# Editing a minibinder against a Bacillaceae endonuclease

A tyrosine is the lone aromatic residue in this site on a Bacillaceae endonuclease, a largely helical surface that mixes leucines and isoleucines with polar and charged side chains. A 91-residue minibinder meets it with its first and second helices. All structures and effects on binding described here are inferred by computation rather than measured.

Target: MYVLIGAVIIFIAHKVYRKKTQSKIDEKLRNSNINEIDKMDGDKFEEYLGSLFIALGYDTEVTKTSGDQGADLILRKNGNVIVVQAKRYSYNVGNSAVQEIFTAKNFYGANDAWVVTNSYFTKSAQELAKVNEVKLIDREQLIELSLQSLQIL

Starting binder: SEDETKKAFRKVKAAVKNLAFVKKQLANEEAENDPDEDVIKVIKRRARRLYKKLKANYKDWARRMKARGAKEDDEQKKVRKRYLAYKKEFE

Predicted starting complex, target first:
Amino acid sequence: MYVLIGAVIIFIAHKVYRKKTQSKIDEKLRNSNINEIDKMDGDKFEEYLGSLFIALGYDTEVTKTSGDQGADLILRKNGNVIVVQAKRYSYNVGNSAVQEIFTAKNFYGANDAWVVTNSYFTKSAQELAKVNEVKLIDREQLIELSLQSLQIL
Amino acid sequence: SEDETKKAFRKVKAAVKNLAFVKKQLANEEAENDPDEDVIKVIKRRARRLYKKLKANYKDWARRMKARGAKEDDEQKKVRKRYLAYKKEFE
């Protein structure tokens, strides 16, 4: 009786220890990923997002060549077309990014419109995006997508 | 078929860049004053998985190029050289 109770306690303690150790590794990798992203210029950030979304299962084109209409990337999956605006800022992203990608959505006839940033969105940008059904991917969500893209591969 | 070959090449480019990103993370961790061996093991495992993905994507792209009788442009030649360097490293 007491030997089995002791074994259960030891097993639970090992499970808690392993969970804490994995959480520390994940945090370090999360910080490493975002630190590299923060060093990128805008062109490199767009190319990084291209590679990230391909790894997440999208057919992805970066549109930084001439002739684009306010979209930095075009994603395609399961018949859906998504236009993406990429903003690598040290400050919050405002309404203009939401307005630009919404206009691009209409121009390309896309199903969805996204803004992706290494930073955060102003409250005004969040409100405008909600009304216009624009998806906002902020710094925290980008970190999670980055980790997912490297683990799924 | 031309569109499918272009899609396949984009996957190879992405796989090269993703592996390069993880290899940089590995180098940064190994250069720390007190490198964390558990983190290094995780990054190395991810690099191996990314290499396997790159290899699969490259083989698919190369097959499609051959089937079309297509010749590589300068960008494609650079990507092939990057792949071959990784192949030498991981195999």

Each trial makes one edit to the baseline, the best binder so far.

## Trial 1: Phe21→Gln

Q: What does Phe21→Gln do in the binder's first helix?

A: It ranks lower. Phe21 lies against the target's Asn33, Glu36, Tyr48 and Leu150, whereas glutamine only hydrogen-bonds to Asn33. That bond probably cannot replace the broad surface of a ring.

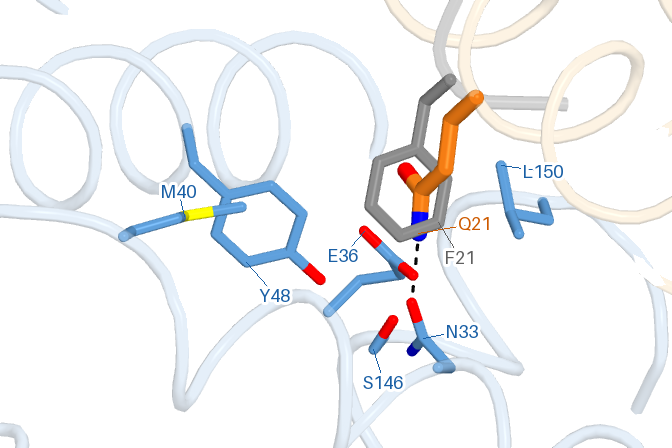
Phe21→Gln, with the old side chain gray, the new one orange, and target residues including Asn33, Glu36 and Tyr48 blue. Here and below, any dashes link polar atoms that lie close in one sampled model; the text goes by what most predictions agree on, which may be fewer bonds.

## Trial 2: Phe21→Arg

Q: How does a long, charged side chain fare there, in Phe21→Arg?

A: The edit is predicted to be damaging. Of the ring's target partners, arginine keeps only Tyr48, and the binder's Gln25 and Asn28 lose hydrogen bonds. A flexible chain seems a poor fit here, and Phe21 stays.

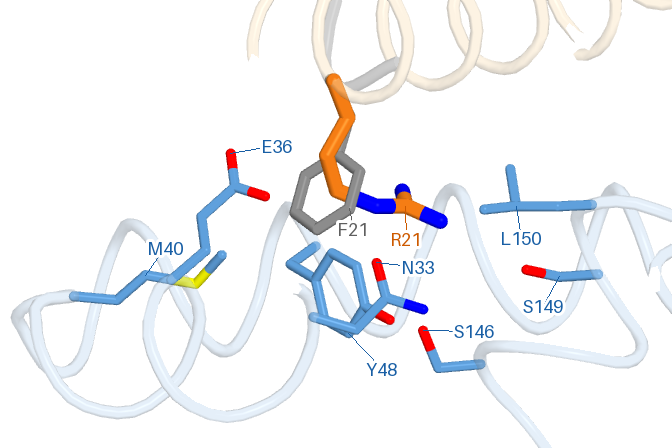
Phe21→Arg beside the target's Asn33, Glu36, Met40 and Tyr48.

## Trial 3: Ala14→Gly

Q: What follows when Ala14→Gly removes a methyl group from the first helix?

A: The modelled interaction gets weaker. Alanine rests against the target's Ser51 and Ile54, while the glycine variant cannot be placed reliably. Lost packing and a floppier helix are plausible but unconfirmed causes.

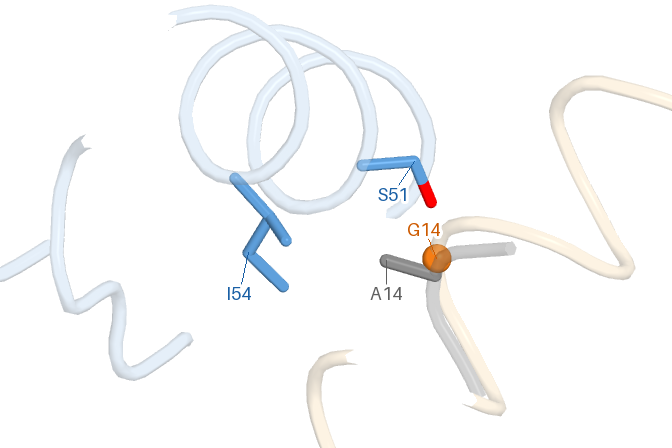
Ala14→Gly beside the target's Ser51 and Ile54.

## Trial 4: Arg46→Glu

Q: What about reversing a charge in the second helix, with Arg46→Glu?

A: It ranks far lower. Arg46 leans on the target's Gln151, and the glutamate variant has no dependable pose to compare. Either length or charge could matter; the contacts do not say which.

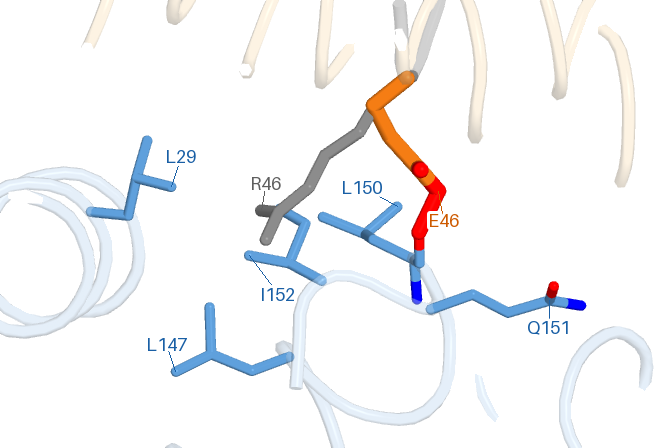
Arg46→Glu near the target's Leu29, Leu150 and Gln151.

## Trial 5: Ile43→His

Q: How does the second helix take a polar ring, in Ile43→His?

A: This edit is predicted to be advantageous, and it joins the baseline. Isoleucine sits against the target's Leu29, while histidine only grazes Leu29 and Ser32. The benefit may lie elsewhere: binder Asp36 gains a salt bridge to target Lys28, binder Arg46 reaches target Leu150, and binder Val42 shifts from target Ile25 to Leu29.

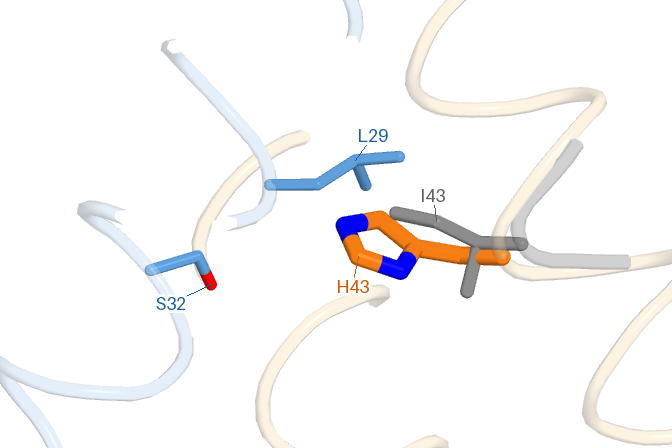
Ile43→His beside the target's Leu29 and Ser32.

## Trial 6: His43→Phe

Q: And if His43→Phe makes that ring larger and nonpolar?

A: The modelled interaction gets much weaker. Phenylalanine makes fuller contact than histidine, meeting the target's Ile25 and Leu29, but the binder's Arg10 and Lys17 lose salt bridges to target Glu61 and Glu47. The bulkier ring may shift the whole binder, so His43 stays.

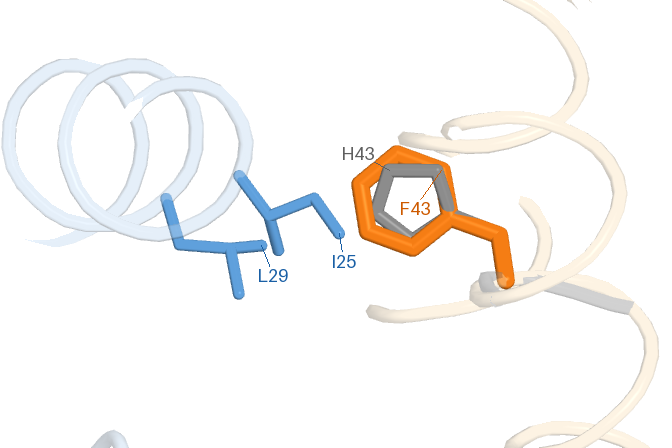
His43→Phe near the target's Ile25 and Leu29, with the old binder laid onto the new pose.

## Trial 7: Arg10→Lys

Q: What comes of exchanging positive residues in the first helix, with Arg10→Lys?

A: It ranks higher and is carried forward. Lysine keeps arginine's salt bridge to target Asp59 and its hydrogen bond to the Thr60 backbone, but drops the bridge to Glu61. The binder's Gln25 gains a bond to the backbone of target Asn33, while binder Lys7 leaves Asp59. These contacts do not clearly explain the gain.

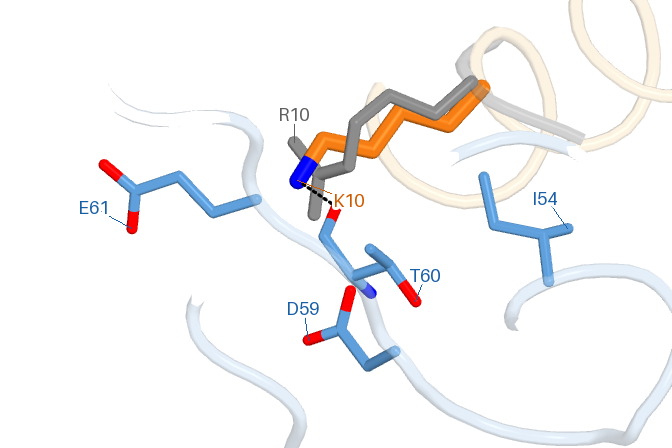
Arg10→Lys beside the target's Asp59, Thr60 and Glu61.

## Trial 8: Phe21→His

Q: How does one aromatic ring compare with another, in Phe21→His?

A: Histidine is predicted to be severely damaging. It hydrogen-bonds to the target's Asn33 and still meets Glu36 and Tyr48, but loses Ile37 and Met40, which Phe21 touches in this baseline. Those greasy neighbours probably prefer the larger, nonpolar ring.

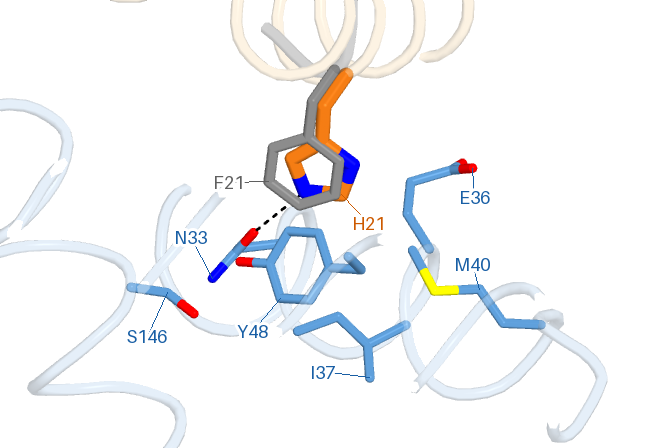
Phe21→His among the target's Asn33, Ile37, Met40 and Tyr48.

## Trial 9: Gln25→Ser

Q: What happens when Gln25→Ser shortens a polar side chain in the first helix?

A: The variant ranks far lower. Glutamine lies against target Ser32 and hydrogen-bonds to it and to the Asn33 backbone. Serine merely brushes Ser32 and Glu36, apparently too short to span the gap, and binder Phe21 loses touch with target Ile37.

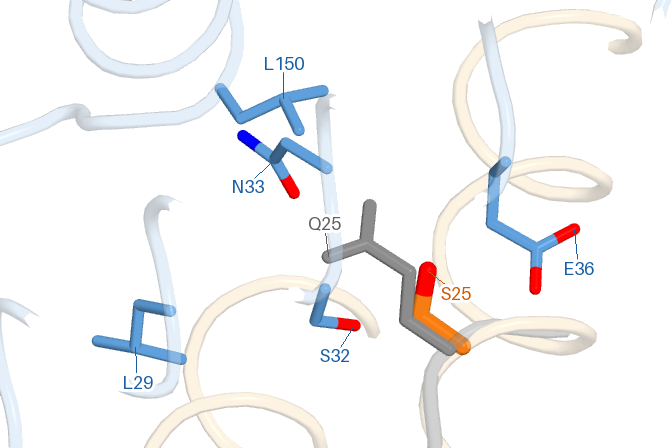
Gln25→Ser near the target's Ser32, Asn33 and Glu36.

## Trial 10: Gln25→Lys

Q: What if Gln25→Lys adds length and a charge instead?

A: The modelled interaction becomes far weaker. No trustworthy pose emerges, so the fate of glutamine's bonds to target Ser32 and Asn33 is unknown. The cost of partly burying a charge is one possible cause.

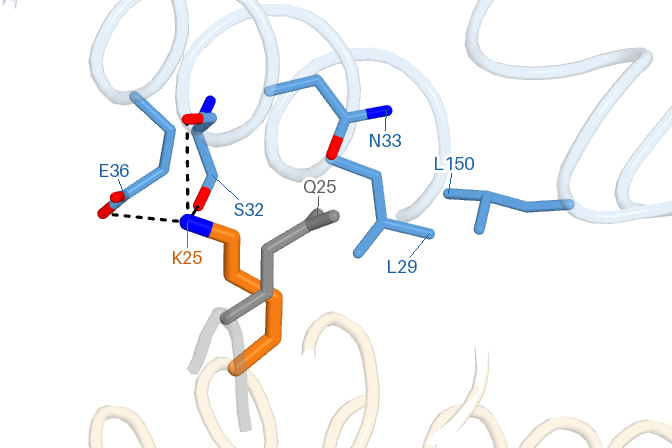
Gln25→Lys near the target's Ser32, Asn33 and Glu36.

## Trial 11: Arg49→Ile

Q: Where does Arg49→Ile rank, with its branched hydrocarbon in the second helix?

A: It ranks lower than the baseline. Arginine reaches the target's Leu153, while isoleucine finds no lasting partner. It may leave a nonpolar group exposed to water with nothing gained in return.

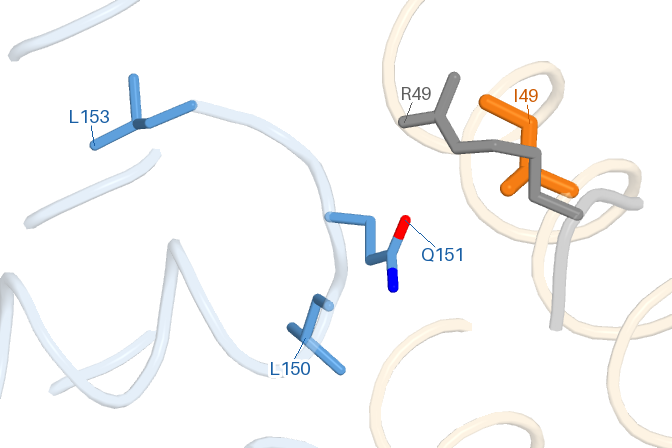
Arg49→Ile near the target's Leu150, Gln151 and Leu153.

## Trial 12: Asn18→Leu

Q: What does Asn18→Leu do by trading an amide for a hydrocarbon in the first helix?

A: The modelled interaction gets much stronger, and Leu18 enters the baseline. Asparagine touches target Ser51 and hydrogen-bonds to its backbone. Leucine gives up the bond but nestles against both Ser51 and Tyr48, and the binder's Leu50 and Lys53 pick up target Leu153. Sitting one turn from binder Phe21, leucine probably extends a water-excluding patch over the tyrosine.

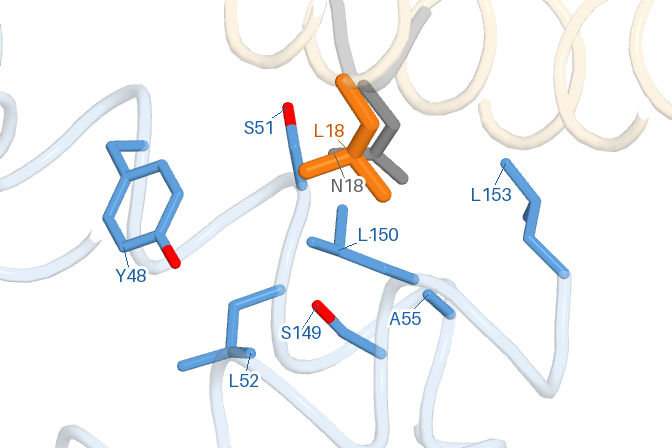
Asn18→Leu among the target's Tyr48, Ser51 and Leu153.

## Trial 13: Arg49→Asn

Q: How does the second helix respond to a small amide, in Arg49→Asn?

A: The edit is predicted to be tolerated, and the baseline stands. Arginine now only skims the target's Leu150 and Gln151, and asparagine is as faintly in touch with Leu153. Polarity may suit this edge position, though the isoleucine comparison comes from a different baseline.

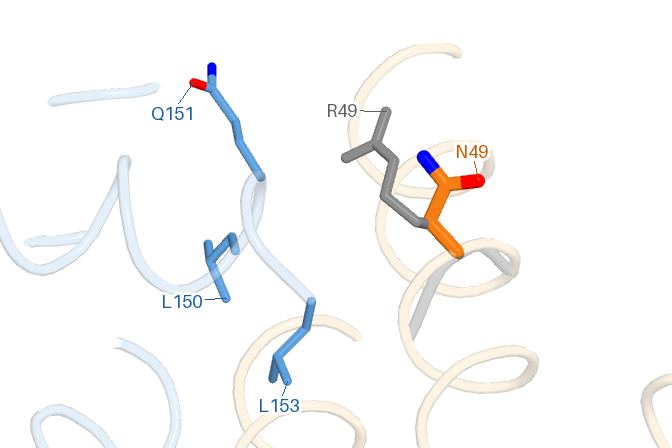
Arg49→Asn near the target's Leu150, Gln151 and Leu153.

## Trial 14: Asp36→Trp

Q: What happens when Asp36→Trp puts a large ring in a binder loop?

A: The rank hardly moves, and Asp36 stays. Aspartate forms a salt bridge with target Lys28, whereas tryptophan spreads over the target's Lys24, Ile25 and Lys28. Binder Glu29 takes over the bridge, so gains and losses may cancel.

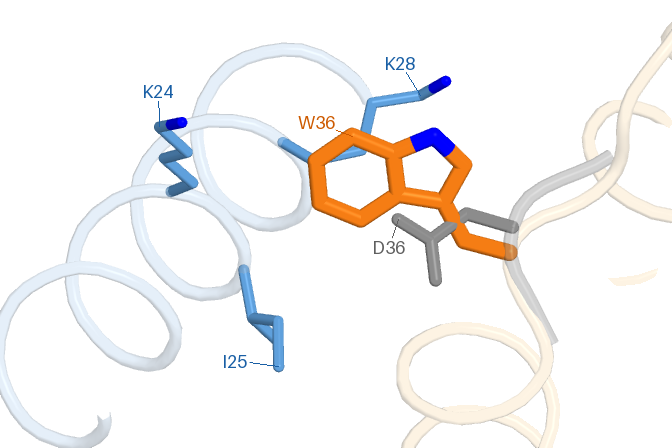
Asp36→Trp beside the target's Lys24, Ile25 and Lys28.

## Trial 15: Lys11→Leu

Q: What is the effect of removing a first-helix charge with Lys11→Leu?

A: The modelled interaction is about the same, and the edit is not kept. Lysine grazes target Ile54, and leucine grazes Ile54 and Leu153. The position seems too peripheral for a nonpolar side chain to bury much surface.

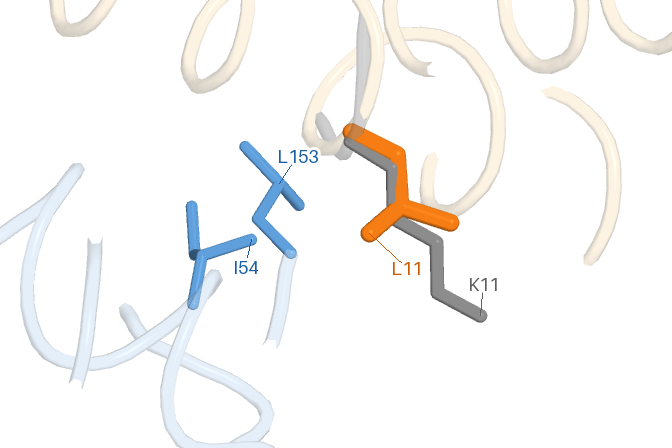
Lys11→Leu near the target's Ile54 and Leu153.

## Trial 16: Gln25→Leu

Q: How does Gln25→Leu fare, with a nonpolar side chain of similar size?

A: It is predicted to be tolerated, though Gln25 remains. Leucine loses the hydrogen bonds to target Ser32 and Asn33 but, like glutamine in this baseline, presses against Asn33 and Glu36. Together with serine and lysine, this suggests that filling the space without a charge matters more than those bonds.

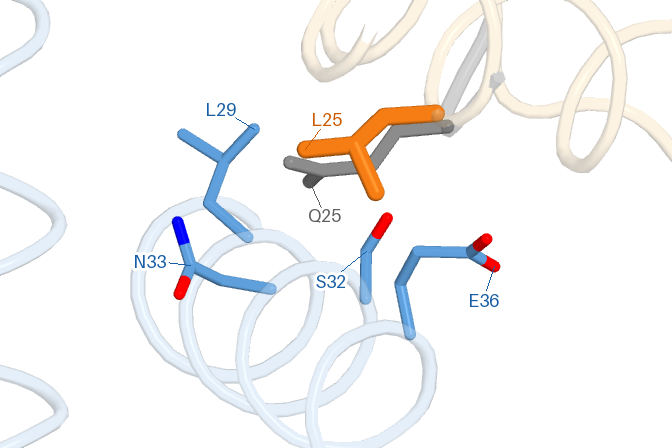
Gln25→Leu beside the target's Ser32, Asn33 and Glu36.

## Trial 17: Lys53→Glu

Q: What does the charge reversal Lys53→Glu do in the second helix?

A: It ranks about level and is not adopted. Both side chains rest on target Leu153, presumably through their hydrocarbon stems, which would make charge unimportant. The binder's Leu18 and Gln25 lose packing against target Tyr48 and Asn33 at no evident cost, a warning against crediting any single contact too firmly.

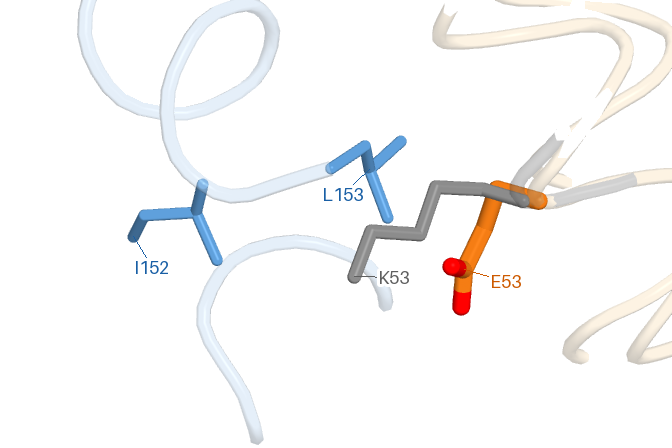
Lys53→Glu beside the target's Ile152 and Leu153.

## The resulting design

The best design carries Arg10→Lys, Asn18→Leu and Ile43→His. It ranks far higher than the start, and its interface is predicted with confidence.

Final binder: SEDETKKAFKKVKAAVKLLAFVKKQLANEEAENDPDEDVIKVHKRRARRLYKKLKANYKDWARRMKARGAKEDDEQKKVRKRYLAYKKEFE

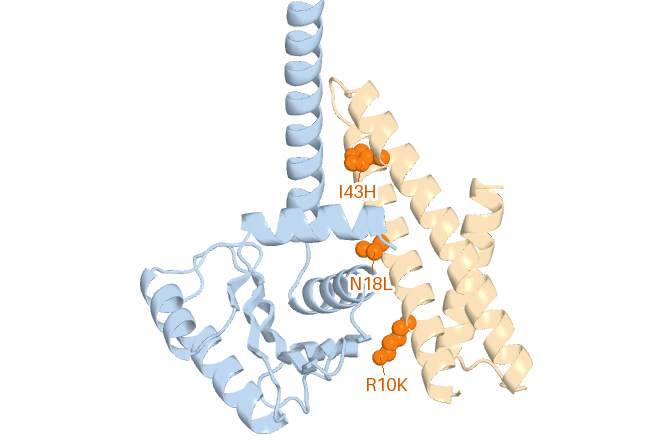
The whole final complex, with the target pale blue, the binder pale orange, and side chains that differ from the start as orange spheres.

## What this target wants from a binder

The predictions favor a nonpolar core on the binder's first helix: Phe21 against the target's Ile37, Met40 and Tyr48, Leu18 against Tyr48 and Ser51, and Ala14 against Ser51 and Ile54. Binder position 25 suits a medium-sized, uncharged residue, either glutamine or leucine. Alongside, the binder's Lys10 and Lys17 pair with the target's Asp59 and Glu47.

On the second helix, the predictions favor histidine at 43 over isoleucine or phenylalanine, and arginine at 46. Binder positions 11, 36 and 53 look more forgiving, and 49 accepts asparagine. The choices predicted to hurt are polar or charged residues at 21, glycine at 14, serine or lysine at 25, glutamate at 46 and isoleucine at 49.